The target is MIC-3, from Gossypium.

Target sequence: MACPPTHKVVKGELKNGSDDCLASLMYSNYQGAPVTIKKDSLPTPFAQNMLVDGLYGGLVYDVVRVKWIILWTTDCKVATKIIPTENHIVWEDIVSILQPYDSSDNLPLSCGGAFSAEAHIHANGDGSLNLTAQIMWSGCK

Starting minibinder sequence: MSDFDQRLLLALRTYDERMAEFRKAVKEGNEKAVDKLYNYIDKMIDADDFVLNKYIERDGLDDWKELVDRIIKEQQEELNKIYNKFKAENN

Predicted starting complex, target first:
């Protein structure tokens, strides 16, 4: 069976489930990503128009001294990762954890809480991708 | 400026920029570039339509819906008119 065509647009929502913290865009390899994701009960919509010959979409947000990384492929794989802000992103490590449909990560805090992240991706019937992602901070509240 | 305002301005600017590239490819008769840009802009309009309408729904901006729908319709019509004329002339 021939490989299906590359998906070209991702549509979705990003959610900042942390307490009073903004998520600020540090990196996106396509236009259309929200510059900030405010803390609220409603997700922030986004869409990115991926080029036909592009394989990856990627987002990095700065959230309270961590980097929140979301990476996906046009064949419906996704990875999410949380690293301390001072750490360098090793993209090969993020690529190595790409997996179909769902990804999650957890970064423990010394105070007994944690950041946690999840991302979900699936193909729509019209050839677009649906991506949702959320970061949560269960800190020392 | 609201998130909706910023996203609408982005949509308008990027459409103008990509359409300028598209019209140049059409003038040069570069069919491969024309086909690629048509598909890219078509998907860009789809992405803009989705996001702008989601902001309208989320933020209660119903008074903006008629304008957004008209912008999207006019962009799609302009893109299709130029593309269809090019393909008819190059068949």
């Amino acid at each position: 069976m021939a490989c299906p065509p590359t998906h070209k647009v991702v549509k979705g929502e990003l959610k900042n489930g942390s307490d009073d913290c903004l998520a600020s865009l540090m990196y996106s390899n396509y236009q259309g990503a929200p510059v900030t994701i405010k803390k609220d009960s409603l997700p922030t919509p986004f869409a990115q128009n991926m080029l036909v010959d592009g394989l990856y979409g990627g987002l990095v947000y700065d959230v309270v001294r961590v980097k929140w990384i979301i990476l996906w492929t046009t064949d419906c794989k996704v990875a999410t990762k949380i690293i301390p802000t001072e750490n360098h992103i090793v993209w090969e490590d993020i690529v190595s954890i790409l997996q179909p449909y769902d990804s999650s990560d957890n970064l423990p805090l010394s105070c007994g809480g944690a950041f946690s992240a999840e991302a979900h991706i699936h193909a729509n019937g019209d050839g677009s991708l649906n991506l949702t992602a959320q970061i949560m901070w269960s800190g020392c509240k | 400026m609201s998130d909706f305002d910023q996203r609408l301005l982005l949509a308008l600017r990027t459409y103008d920029e990509r359409m300028a590239e598209f019209r140049k490819a059409v003038k040069e008769g570069n069919e491969k570039a024309v086909d690629k840009l048509y598909n890219y802009i078509d998907k860009m309009i789809d992405a803009d339509d989705f996001v702008l309408n989601k902001y309208i729904e989320r933020d209660g901006l119903d008074d903006w819906k008629e304008l957004v729908d008209r912008i999207i319709k006019e962009q799609q019509e302009e893109l299709n008119k130029i593309y269809n004329k090019f393909k008819a002339e190059n068949n």

All structures here are predicted, and the binding outcomes are computed from them rather than measured.

The first variant changes the binder's Asn39 to Gln in helix 2 and Trp64 to Lys in helix 3, and is predicted to be neutral. Neither original residue has a stable contact with the target. Gln39 only grazes the target's Thr6 and His7, and Lys64 finds no partner. Although binder Val51 gains contact with target Pro45, the starting design remains the baseline.

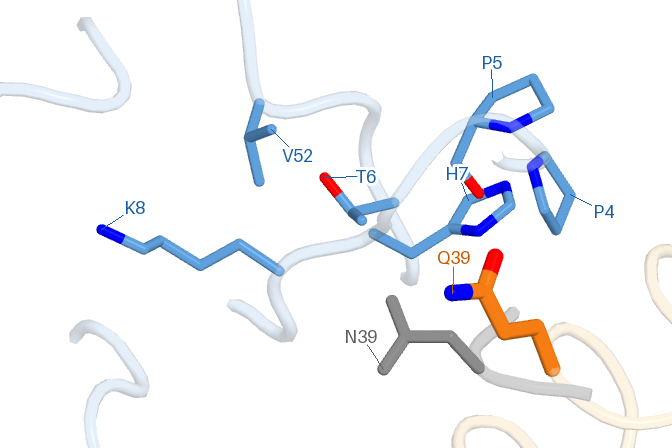
Asn39 to Gln, with the old side chain in gray, the new one in orange and target residues including Thr6 and His7 in blue. Dashes in these pictures mark polar contacts in a single prediction; the discussion ignores those that don't recur across predictions.

Changing the binder's Phe50 to Ile, in helix 2, scores far below the baseline. The phenyl ring lies against the target's Lys11 and Gly12, whereas the Ile variant cannot be placed reliably. Glycine leaves a strand's backbone exposed, and a flat ring probably covers it better than a branched side chain.

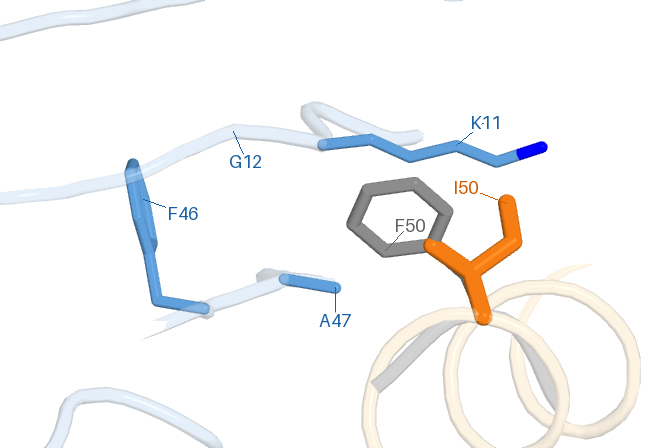
Phe50 to Ile, overlaid on the earlier pose, with target Lys11, Gly12, Phe46 and Ala47.

With Arg58 to Glu, further along helix 2, predicted binding is much weaker. Arg58 rests against the target's Leu42, and the variant has no well-defined binding mode. The substitution both shortens the side chain and reverses its charge, and this contact does not tell us which matters.

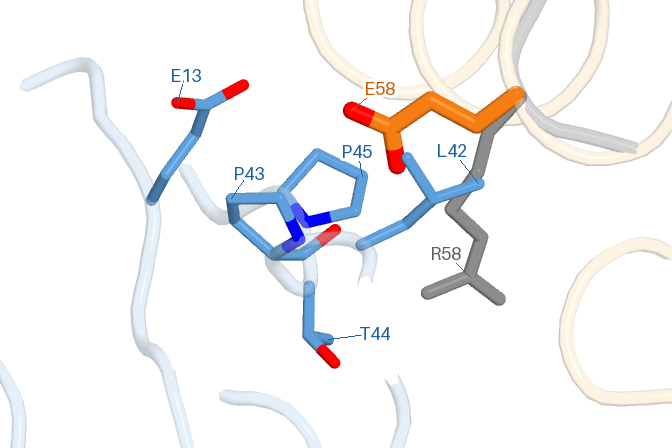
Arg58 to Glu on the earlier pose, with target Glu13, Leu42 and Thr44.

Asp46 to Ser, also in binder helix 2, comes out far behind in the prediction. Asp46 forms a salt bridge with the target's Lys11, while lying near the like-charged target Asp126. With Ser, no dependable complex emerges, suggesting that the attraction outweighs any repulsion.

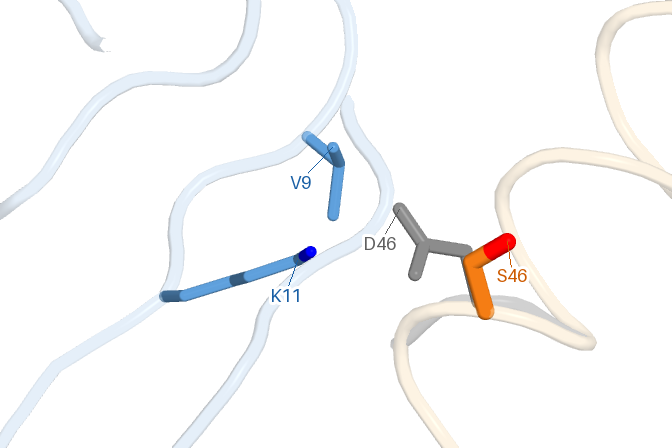
Asp46 to Ser on the earlier pose, with target Val9 and Lys11.

The next variant pairs Lys36 to Phe with Lys54 to Gly, both in helix 2, and scores above the baseline. Lys36 has no lasting partner, but Phe36 makes a hydrophobic contact with the target's Leu51. Meanwhile, Gly54 keeps only a trace of the packing between Lys54 and target Pro45. The substitutions arrive together, so neither can be credited alone. Both enter the baseline.

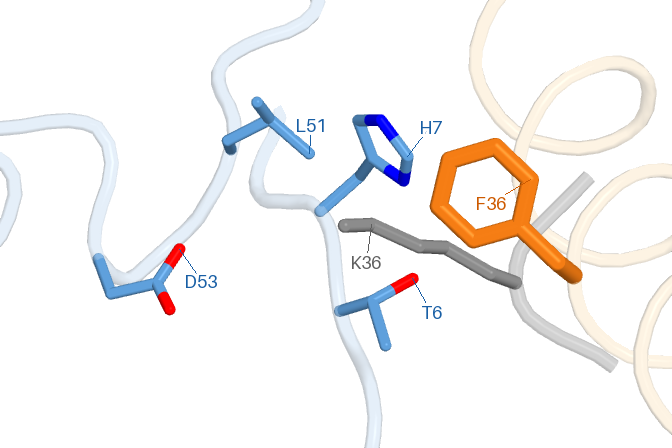
Lys36 to Phe, with target Thr6, His7, Leu51 and Asp53.

Changing binder Asp46 to Leu is predicted to be strongly deleterious. Leu cannot form the salt bridge to target Lys11, and the binder's placement becomes uncertain. Since a small polar residue and a larger hydrophobic one fare alike, the negative charge is probably what this position needs.

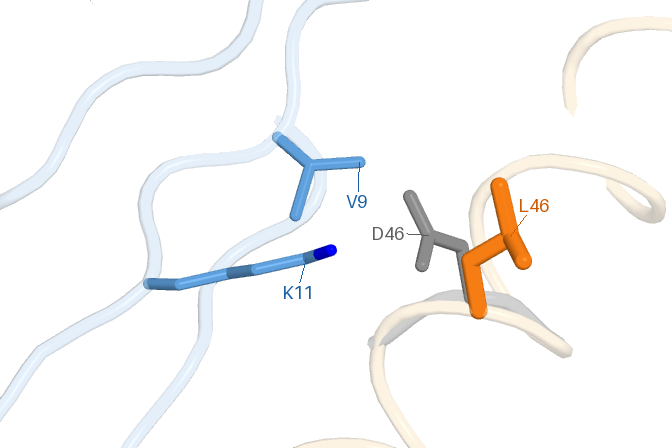
Asp46 to Leu on the earlier pose, with target Val9 and Lys11.

Met44 to Gln, in binder helix 2, comes out ahead in the prediction. Met only brushes the target's Asn49, whereas Gln hydrogen bonds to it. Amides both donate and accept hydrogen bonds, so this pairing plausibly explains the gain. Elsewhere, binder Leu10 now meets target Gln31, and binder Arg58 meets target Thr44. Gln44 is carried forward.

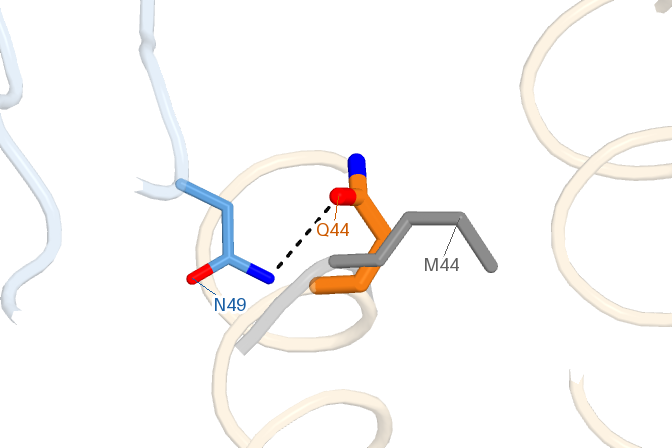
Met44 to Gln, with target Asn49.

Taking that new Gln44 to Tyr makes predicted binding much weaker. The amide that bonds to target Asn49 is gone, and no reliable arrangement is found. Tyr can hydrogen bond too, but its large, rigid ring may hold the hydroxyl in an unsuitable place.

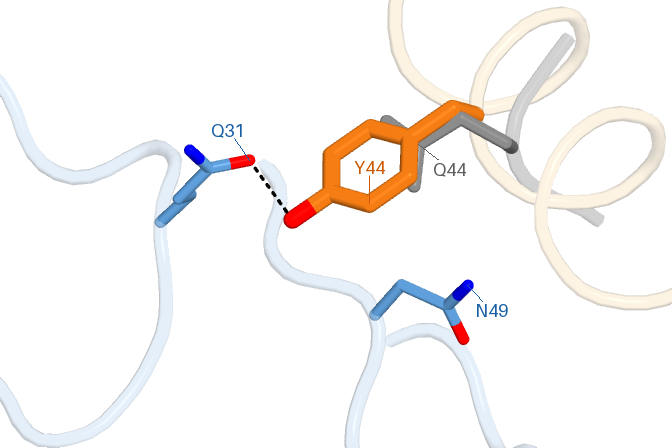
Gln44 to Tyr, with target Gln31 and Asn49.

Asn39 to Leu in the binder scores about level with the baseline. A glancing contact with target His7 gives way to packing against target Leu51. Two leucines are chemically compatible, yet an added contact need not improve the interface as a whole. Asn39 stays.

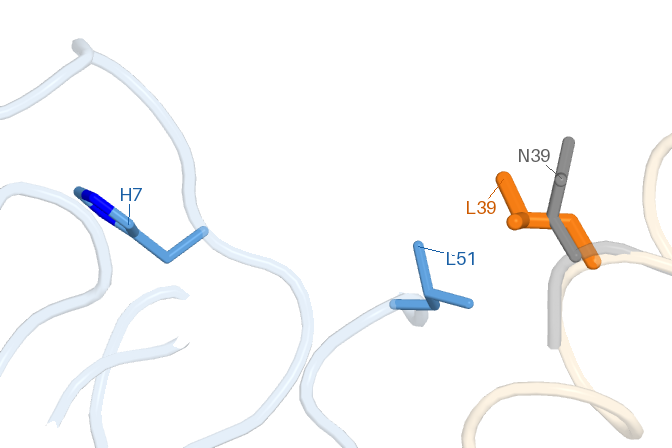
Asn39 to Leu, with target His7 and Leu51.

The binder substitution Gly54 to Leu falls far behind in the prediction. Gly54 lies just within reach of target Pro45, and the Leu variant has no trustworthy fit. Size alone is an unlikely explanation, because the starting design accommodates Lys here. Perhaps branched Leu crowds a space that flexible Lys can bend out of.

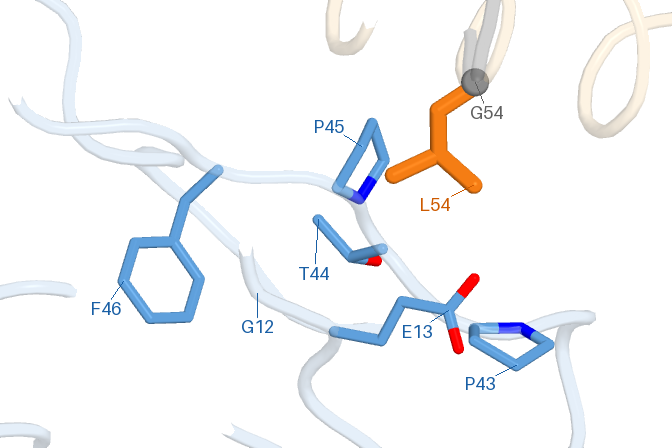
Gly54 to Leu on the earlier pose, with target Thr44, Pro45 and Phe46.

Tyr40 to Leu, in binder helix 2, scores far below the baseline. Tyr40 sits against the target's His7, Asn49 and Leu51 and makes a backbone hydrogen bond to Asn49. With Leu, the complex is poorly defined. A purely aliphatic side chain may be a poor match for this partly polar patch.

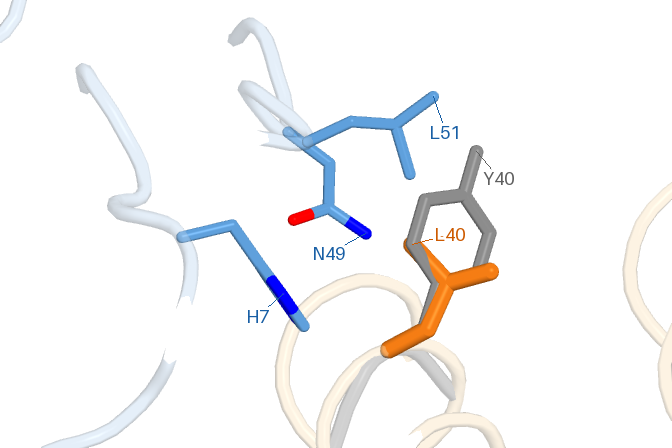
Tyr40 to Leu on the earlier pose, with target His7, Asn49 and Leu51.

Changing binder Gln44 to His is predicted to be highly deleterious. In place of a complex with a hydrogen bond to target Asn49, the variant gives no clear docking arrangement. Both rings tried here fare badly while Met is tolerated, which suggests a need for flexibility, preferably with a polar tip.

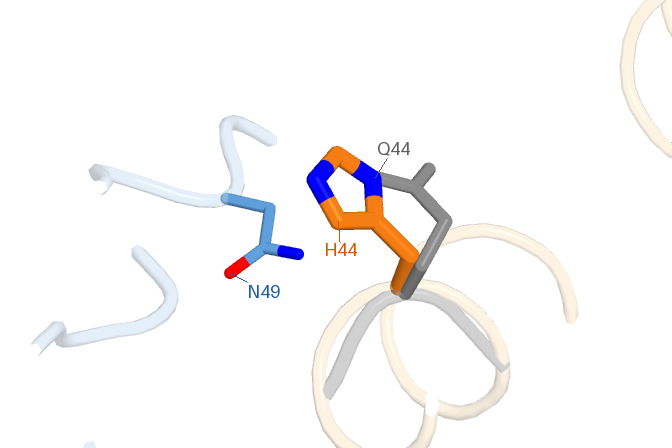
Gln44 to His on the earlier pose, with target Asn49.

Predicted binding is also much weaker with binder Phe50 to His. Where Phe covers target Lys11 and Gly12, His leaves the binder's position unresolved. A flat ring is apparently not enough, perhaps because imidazole is smaller and more polar than phenyl.

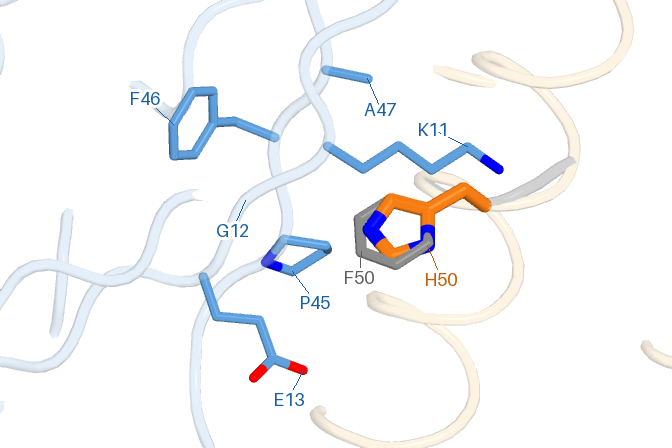
Phe50 to His on the earlier pose, with target Lys11, Gly12 and Phe46.

Phe50 to Asp comes out far behind in the prediction. One might expect a carboxylate to pair with the target's Lys11, but no credible complex results. All three replacements give up the broad nonpolar face that meets Lys11 and Gly12, which is the likely common cause.

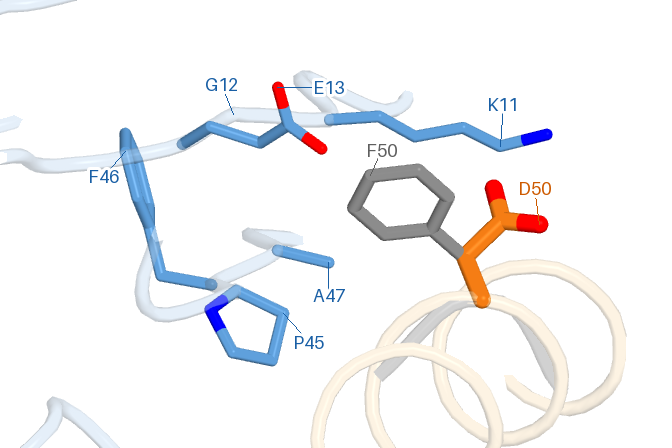
Phe50 to Asp on the earlier pose, with target Lys11, Gly12 and Glu13.

In binder helix 1, Arg7 to Tyr is predicted to be beneficial. Arg only skims the target's Gly32, while Tyr settles against it, plausibly another case of an aromatic ring covering the exposed backbone at a glycine. Binder Tyr40 loses its contact with target His7, but Tyr7 joins the baseline.

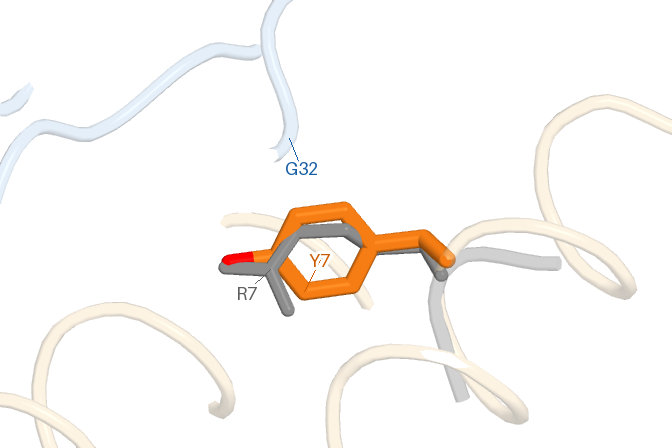
Arg7 to Tyr, with target Gly32.

With binder Phe36 to Tyr, predicted binding is stronger. In the current baseline, Phe36 leans on target Val52, whereas Tyr36 contacts target Thr6, His7 and Leu51. Its neighbors adjust too: binder Asn39 gains hydrogen bonds to Thr6 and the backbone of His7, and binder Tyr40 trades Leu51 for His7. The hydroxyl may suit the ring to this more polar spot, with the benefit shared among several residues. Tyr36 is kept.

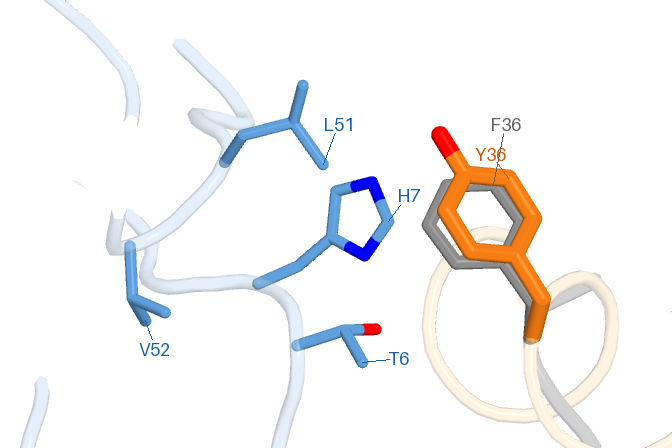
Phe36 to Tyr, with target Thr6, His7, Leu51 and Val52.

Changing binder Tyr40 to Asn comes out about even in the prediction. Asn preserves the contact with target His7 and the backbone hydrogen bond to target Asn49, and replaces packing against Asn49 with a further hydrogen bond. Set beside the Leu result on an earlier baseline, this suggests that polar character matters more here than bulk. The baseline retains Tyr40.

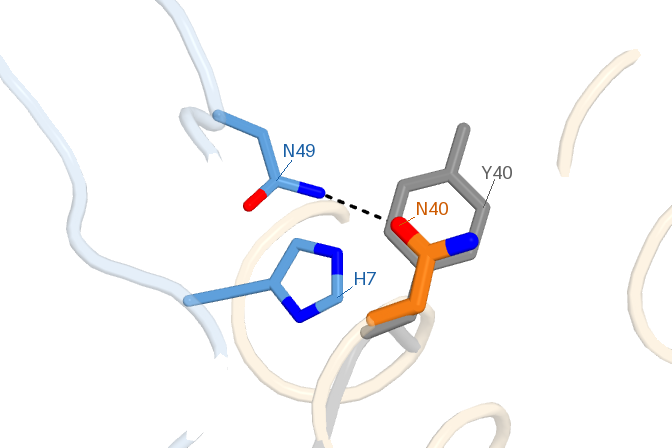
Tyr40 to Asn, with target His7 and Asn49.

Tyr55 to Ile, in binder helix 2, is predicted to be neutral. Either side chain rests against the target's Pro45, so nonpolar surface seems sufficient, with or without a ring. Tyr55 remains.

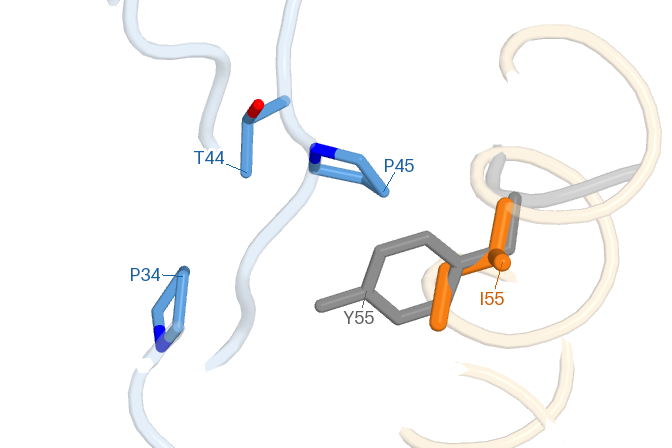
Tyr55 to Ile, with target Pro34, Thr44 and Pro45.

The best design overall differs from the start by Arg7 to Tyr, Lys36 to Tyr, Met44 to Gln and Lys54 to Gly. Its predicted binding is much stronger than the starting design's, and its interface is modelled with confidence.

Final sequence: MSDFDQYLLLALRTYDERMAEFRKAVKEGNEKAVDYLYNYIDKQIDADDFVLNGYIERDGLDDWKELVDRIIKEQQEELNKIYNKFKAENN

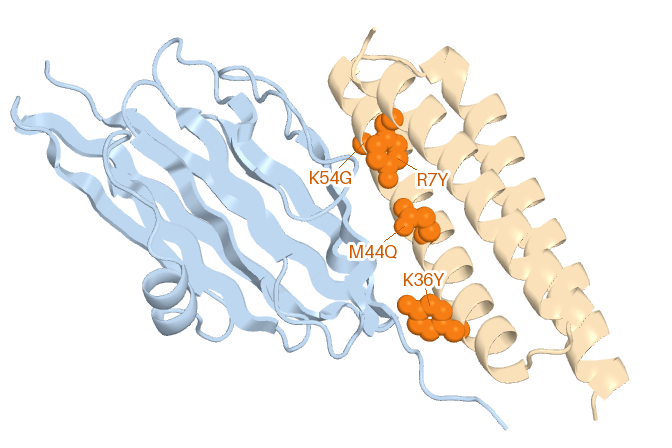
The whole final complex, with the target in pale blue, the binder in pale orange and side chains that differ from the start as orange spheres.

The predictions favor a binder that lays helix 2 against the target's strands and matches their chemistry patch by patch. At the center, they favor an acidic Asp46 opposite target Lys11, a broad nonpolar Phe50 over target Lys11, Gly12 and Phe46, and a flexible Gln44 hydrogen bonded to target Asn49. Binder Lys43 adds packing against target His7 and Val9, as does binder Val51 against target Phe46 and Ala47, though neither position is varied.

Around the target's Thr6, His7, Asn49 and Leu51, the predictions favor side chains that combine packing with polarity: Tyr at binder position 36 and Tyr or Asn at 40, supported by hydrogen bonds from Asn39. At the other end of the helix, they favor Arg58 against target Leu42 and Thr44, and accept Tyr or Ile at 55 and Gly at 54 near target Pro45. From helix 1, they favor Tyr7 over target Gly32, with Leu10 beside target Gln31.

The substitutions to avoid, according to the predictions, are those that remove the charge at binder position 46, replace the phenyl ring at 50 with something smaller or more polar, put a ring at 44, place Leu at 40 or 54, or turn Arg58 into Glu.